# Side-chain changes in a minibinder against a Streptomyces immunity protein 35 domain

The surface covered by this binder consisted of a short helical stretch, the loop following it and some neighbouring strand residues. It belonged to an immunity protein 35 domain-containing protein from Streptomyces.

Target sequence: MITAEQARRIVETHLARMPAEDDITAAIIRITEHRFGWEFHYQSSTWARTRQTRDLWVGTGPIVVYRRDGSLHQLGGSQFGDTVAAYQRQYDTETSTGRHQTP

Starting binder, 79 residues: GPGGSLKNLKTKEDLAEAIVEALLEDEEIPMSFEEAEELAEELVDAYKKSKKPGHENYTVFEFVKRALGDIKELEEKLN

Modelled complex:
């Protein structure tokens, strides 16, 4: 099990490996906690400062981090949430169906 | 129309025209032609400033759908 702070550090390390062209870097702009772990949204550092659409990185799929082992998955830009929902369904299946027995 | 790959649209004018068409076809966020032209100008700039892996394989429609989704999500949720 990892903490939210550990998950953030994993994502920050991942984002720091992205090419830094024209001094534009990736900034975490939102963190959503789920039962499976955390969903991180990121944007260009320029957009984070200006909030102008012209500075937007389009198609930045969220990054999810699994709380059990800290595994990181960069999603393919599913703006409709299907991929995040798939991680949540997988987590719920592993923890609730037939595996959660009362005595 | 908007089904072409982004990497095949070399001029700002060609890209802007394709984006306007895709914006007007989007049923989730209807807008006027003038609104689409204004937003397309910004999205052309966003595309040119973004050097993300995979953008070369987006269709114009995919790019527009993702952009609109990103804008809507950012407006609904504060960071």
């Amino acid at each position: 099990m990892i903490t939210a702070e550990q998950a953030r550090r994993i994502v920050e390390t991942h984002l720091a490996r992205m090419p830094a062209e024209d001094d534009i870097t990736a900034a975490i702009i939102r963190i959503t906690e789920h039962r499976f772990g955390w969903e991180f949204h990121y944007q260009s550092s320029t957009w984070a400062r200006t909030r102008q659409t012209r500075d937007l990185w389009v198609g930045t799929g969220p990054i999810v981090v699994y709380r059990r082992d800290g595994s990181l998955h960069q999603l393919g830009g599913s703006q409709f949430g299907d991929t995040v929902a798939a991680y949540q369904r997988q987590y719920d299946t592993e923890t609730s169906t037939g595996r959660h027995q009362t005595p | 129309g908007p089904g072409g790959s982004l990497k095949n649209l070399k001029t700002k004018e060609d890209l802007a025209e394709a984006i306007v068409e895709a914006l007007l076809e989007d049923e989730e966020i209807p807008m006027s032609f003038e609104e689409a032209e204004e937003l397309a100008e910004e999205l052309v700039d966003a595309y040119k400033k973004s050097k993300k892996p995979g953008h070369e394989n987006y269709t114009v429609f995919e790019f527009v759908k993702r952009a609109l989704g990103d804008i809507k999500e950012l407006e609904e949720k504060l960071n």

All structures were computed, and each change was judged from a predicted interface rather than measured.

In the starting model, binder helix 2 lay against target T53, R54 and D55, while helix 3 ran past target V58 and G59 toward target W47 and R30. Each candidate was made from the incumbent, the best design at that point. Below, residues belong to the binder unless marked as the target's.

## K52->R/F63->R/D70->K

Loop residue K52 rested on target W57 and T60. In helix 3, F63 touched target V58, and D70 hydrogen-bonded to the backbone of target G59. The prediction was that, should these changes be adopted, the target would be held far more weakly.

No reliable pose emerged. Added positive charge around an exposed valine and backbone may have been unfavourable, but the three effects could not be separated.

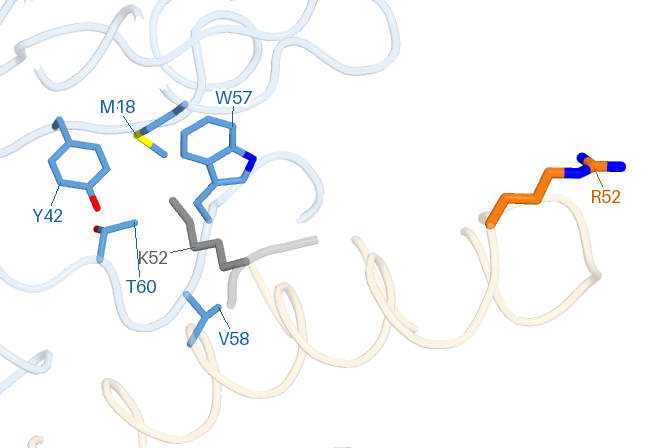
K52->R laid onto the earlier pose, with the old side chain gray, the new one orange and target residues, including W57 and T60, blue. Dashes in these pictures mark polar contacts in a single prediction; the text goes by what most predictions agree on, which may be fewer bonds.

## E42->P/A46->L

In helix 2, E42 touched target T53 and R54, while A46 sat against target R54 and shared a backbone hydrogen bond with it. Under this pair, predicted binding was far worse.

The binder could not be placed with confidence. Leucine may have been too large where the two backbones met, although the proline could also have contributed.

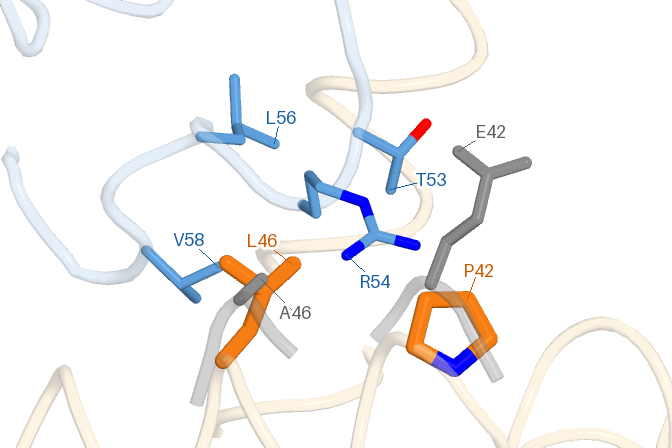
E42->P/A46->L with target T53, R54, L56 and V58.

## A46->Q/R66->T

A46 adjoined target R54, and R66 in helix 3 touched target G59 and hydrogen-bonded to the backbone of target G76. This variant was predicted to engage the target far less strongly than the incumbent did.

Its pose was uncertain. Crowding at position 46 was again plausible, with the loss of the arginine as a confounder.

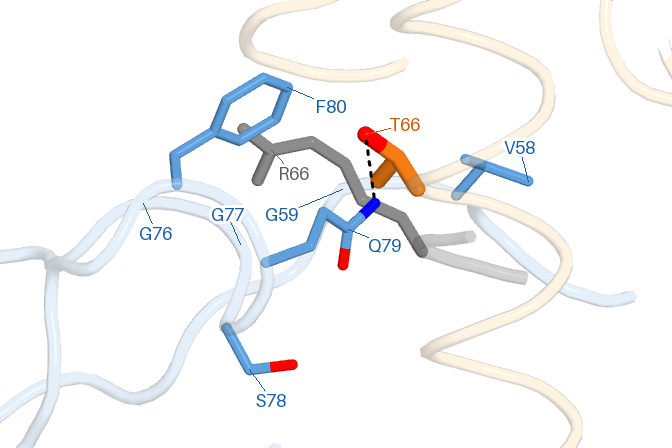
R66->T with target V58, G59 and G76.

## E42->L/D70->Y

These changes removed two acids: E42, beside target T53 and R54, and D70, bonded to the backbone of target G59. As a result, predicted affinity decreased sharply.

There was no dependable pose to inspect. Tyrosine may have fitted poorly where the short aspartate had approached the target's loop.

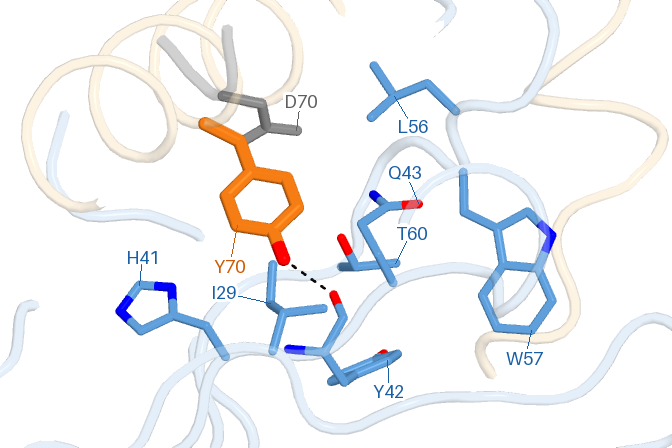
D70->Y with target H41, Q43, L56 and W57.

## D45->A/D70->Y

D45 in helix 2 formed a salt bridge with target R54, and D70 bonded to target G59. Should this pair be adopted, the target was expected to be held much more weakly.

The placement was again unresolved. Two losses sharing Y70 cast suspicion on it, but alanine also removed a charged partner for target R54.

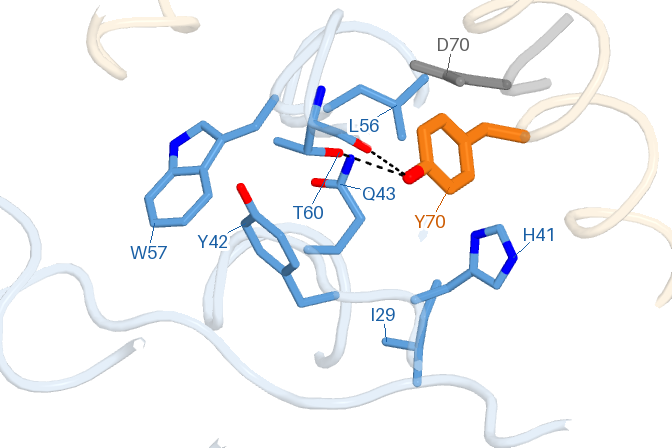
D70->Y with target Q43, L56 and T60.

## G69->Q/N79->V

Neither G69 in helix 3 nor N79 at the C-terminus made a consistent target contact. Under these changes, modelled binding was essentially unaffected.

The new residues made no lasting contact either, which probably explained the tie. The starting design remained the incumbent.

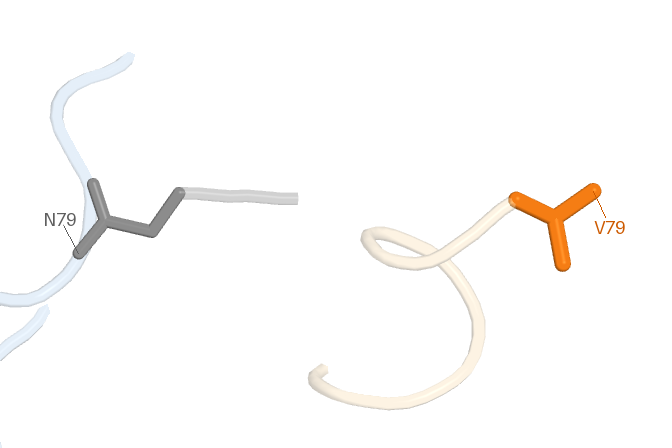
N79->V, with the old binder laid onto the new pose and no target residue near enough to draw.

## E73->L/N79->Q

E73 in helix 3 sat near the like-charged target E39, while N79 had no regular partner. In the model, this variant engaged the target about as strongly as the incumbent did.

L73 touched target H41, and Q79 stayed free. Trading a possible repulsion for this contact was apparently not enough, and neither change was kept.

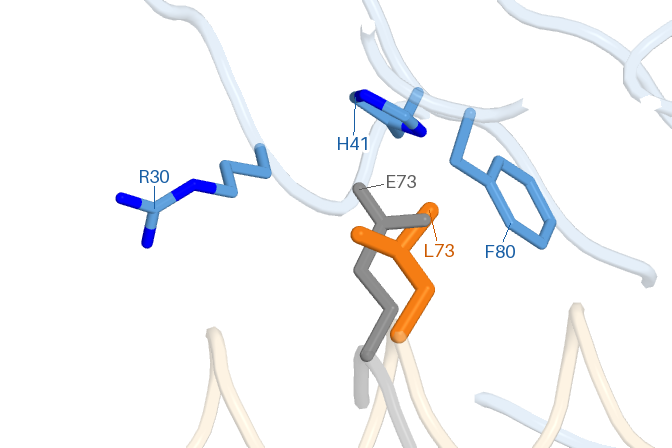
E73->L with target R30, H41 and F80.

## S50->L/K52->F/L74->Y

In the loop, S50 grazed target W57 and V58, and K52 lay on target W57 and T60. L74 in helix 3 met target W47. As a result of the three changes, computed affinity decreased.

No trustworthy pose identified a cause. Bulkier side chains near tryptophans can add packing, but these may have lacked room.

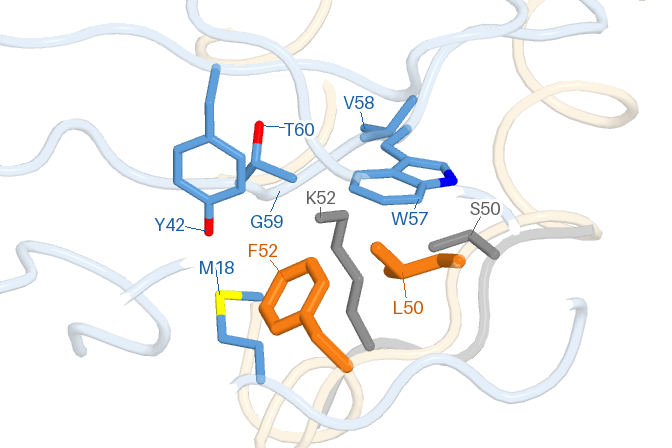
S50->L/K52->F with target W57, V58 and T60.

## D70->T/E73->F

D70 bonded to the backbone of target G59, and E73 lay near target E39. Should both changes be adopted, the model indicated, the target would be held more tightly. This candidate became the incumbent.

T70 exchanged the hydrogen bond for contact with target L56, and F73 settled against target H41. I71 also reached target L56, while R66 left target G59. An aromatic ring may have suited the histidine better than leucine had, although the threonine could equally have mattered.

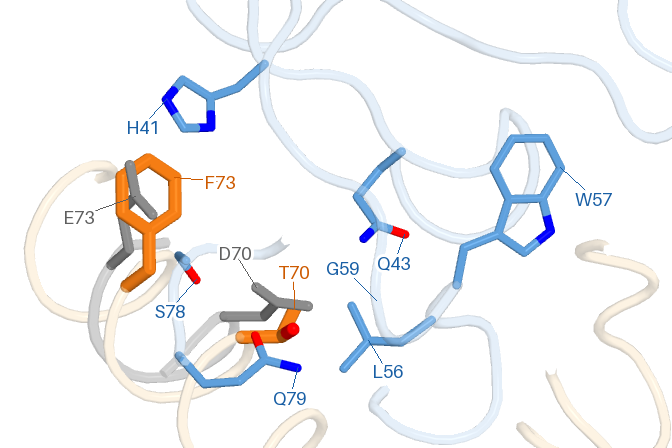
D70->T/E73->F with target H41, L56 and G59.

## K51->R/A67->F

Loop residue K51 formed a salt bridge with target E21, and A67 in helix 3 touched target V58. Under this pair, predicted binding was much worse.

No convincing pose was found. Since arginine preserved the charge, the likelier problem was a large ring in an alanine's space.

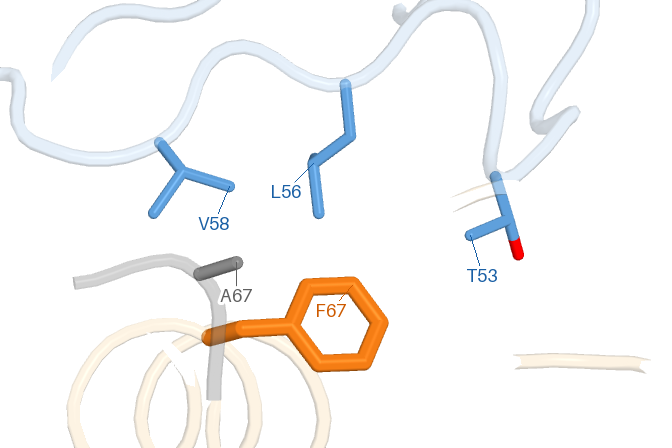
A67->F with target T53, L56 and V58.

## E42->Y/S50->L

In this incumbent, E42 hydrogen-bonded to target T53 and touched target R54, while S50 brushed target W57. The variant was computed to engage the target far less strongly than the incumbent did.

Its contacts could not be assigned. Lost hydrogen bonding or crowding in the loop could have been responsible, and L50 had now appeared in two losing candidates.

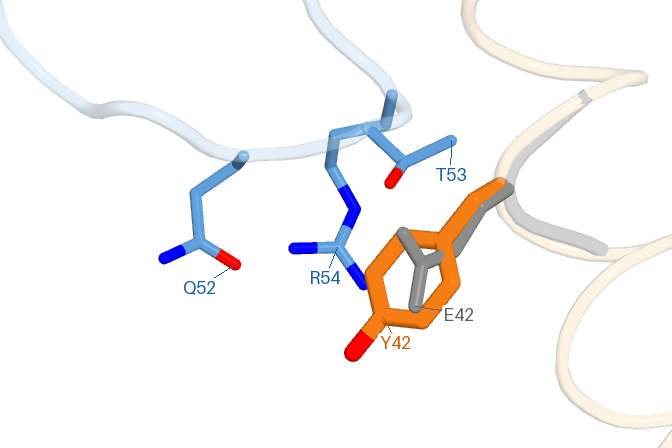
E42->Y laid onto the earlier pose, with target Q52, T53 and R54.

## D45->L/A46->Y

D45 and A46 both lay against target R54, the aspartate forming a salt bridge. As a result of replacing them, expected affinity fell steeply.

The model gave no settled pose. Removing the arginine's acidic partner and adding bulk beside it probably kept helix 2 from seating.

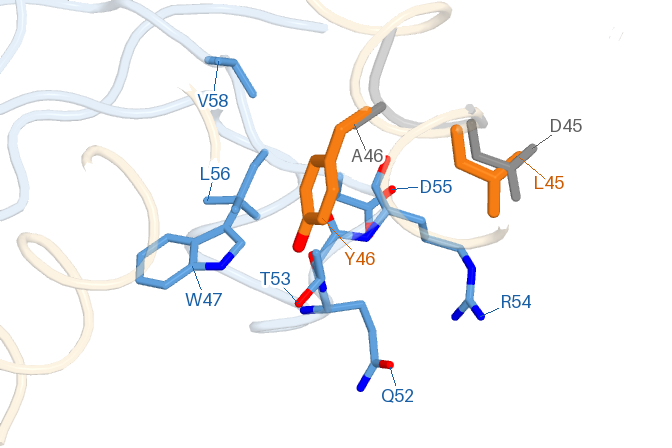
D45->L/A46->Y laid onto the earlier pose, with target T53, R54 and D55.

## K51->R/L78->I

K51 paired with target E21, and L78 in the C-terminal tail touched target I29 and W47. Under these changes, predicted binding was better, and both were carried forward.

R51 only grazed target E21, I78 lay against target I29 and R30, and I71 lost its contact with target L56. These contacts did not clearly explain the gain. The tolerance of R51 did, however, point toward F67 as the earlier problem.

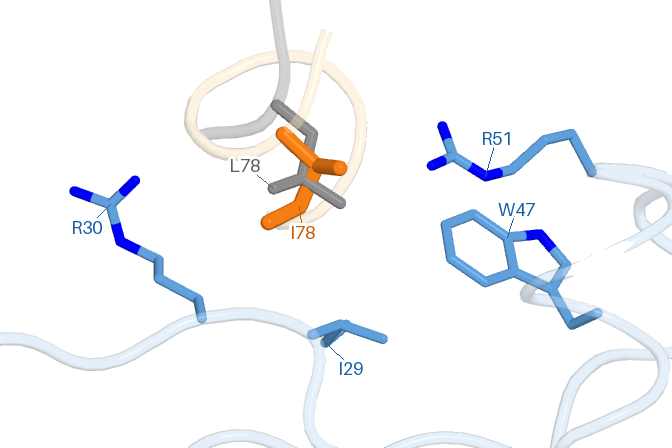
L78->I with target I29, R30 and W47.

## E42->P/L74->V

E42 hydrogen-bonded to the backbone of target T53 and R54, and L74 touched target W47. This variant engaged the target about as strongly as the incumbent did in the prediction, and was not kept.

P42 still touched both target residues, and V74 still reached target W47. A46 lost its backbone hydrogen bond, but E41 gained a salt bridge with target R54, L43 met target T53 and F73 met target R30. These shifts may have cancelled out. Proline's tolerance here suggested that L46 had been the larger liability in E42->P/A46->L.

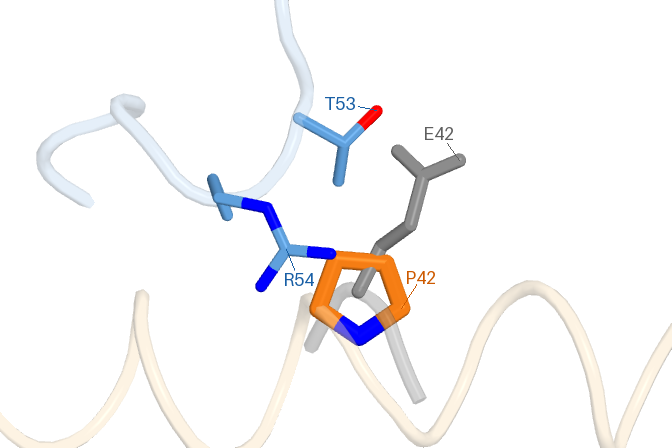
E42->P with target T53 and R54.

## A46->Y/K77->Q

A46 shared a backbone hydrogen bond with target R54. K77 in helix 3 lay against target R30 despite their like charges, and bonded to it through its own backbone. As a result of these changes, modelled affinity dropped greatly.

No reliable pose remained. Every enlargement of A46 had accompanied a large loss, suggesting a tight space, though none was tested alone.

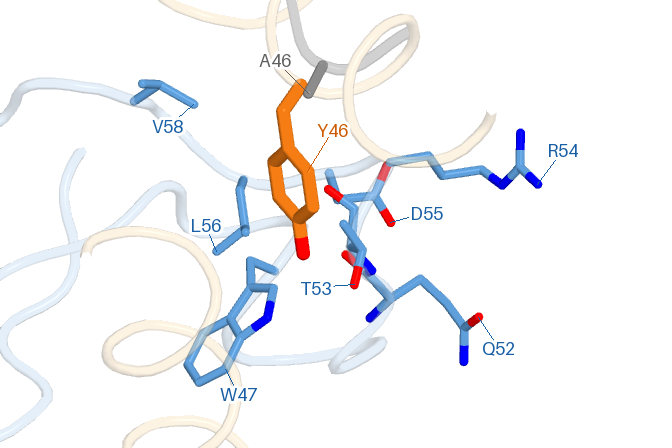
A46->Y laid onto the earlier pose, with target R54, L56 and V58.

## E42->Y/H55->I/T70->S

E42 bonded to the backbone of target T53 and R54, loop residue H55 had no consistent partner, and T70 touched target L56. Should this set be adopted, the target was predicted to be held far more weakly.

The pose was undetermined. Y42 was a suspect, having featured in another large loss, but serine also lacked the threonine methyl that may have helped packing.

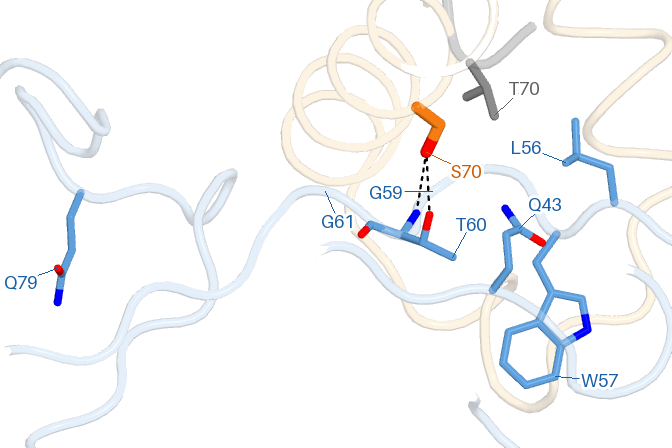
T70->S with target Q43, L56 and G59.

## H55->L/R66->Q/T70->D

H55 lacked a stable contact, R66 only skimmed target V58, G77, S78 and F80, and T70 rested on target L56. Under these changes, computed binding was better, and the candidate became the incumbent.

L55 brushed target V58, Q66 fitted against target V58 and G59, and the restored D70 regained its bond to the backbone of target G59. E42 traded its backbone hydrogen bonds for a salt bridge with target R54. A closer fit around the target's loop may have helped, but no single change could be credited.

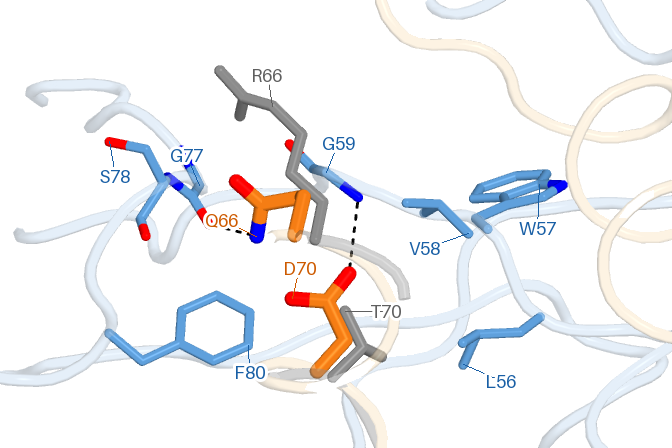
R66->Q/T70->D with target L56, V58 and G59.

## The final design and what the predictions favored

The best design carried K51->R/H55->L/R66->Q/E73->F/L78->I. Its interface was confidently modelled, and its predicted binding was far better than that of the starting design.

Final sequence: GPGGSLKNLKTKEDLAEAIVEALLEDEEIPMSFEEAEELAEELVDAYKKSRKPGLENYTVFEFVKQALGDIKFLEEKIN

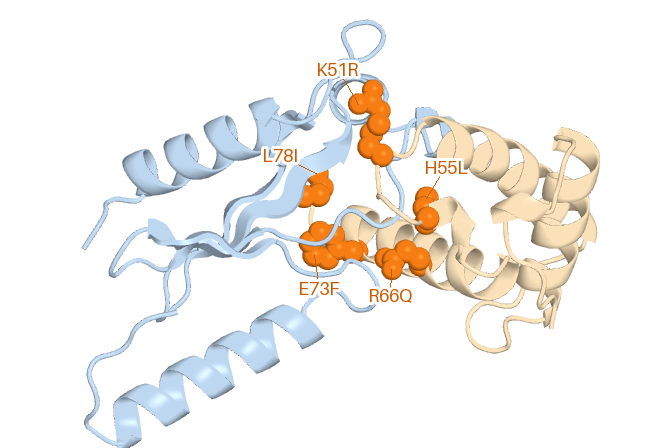
The final complex, with the target pale blue, the binder pale orange and side chains that differ from the start as orange spheres.

On helix 2, the predictions favored complementary charges around a small residue. E42 and D45 paired with target R54, K49 paired with target D55, and A46 let the backbones meet. Position 42 also accepted proline in one background. In the following loop, S50 and K52 hydrogen-bonded to the target's backbone, while R51 paired with target E21 and touched target M18 and W57.

On helix 3, they favored F63, Q66 and a small A67 around target V58, with a compact polar residue at position 70, either aspartate for the backbone of target G59 or threonine for target L56. Further along, they favored an aromatic at 73 against target H41, and aliphatic side chains at 74 against target W47 and at 78 against target I29 and R30.

The predictions disfavored candidates with extra bulk at 46, 50 or 67, tyrosine or leucine at 42, tyrosine or lysine at 70, or no acid at 45. Each of these came with other changes, so they remained inferred cautions for a surface that seemed to need small side chains wherever the two chains drew close.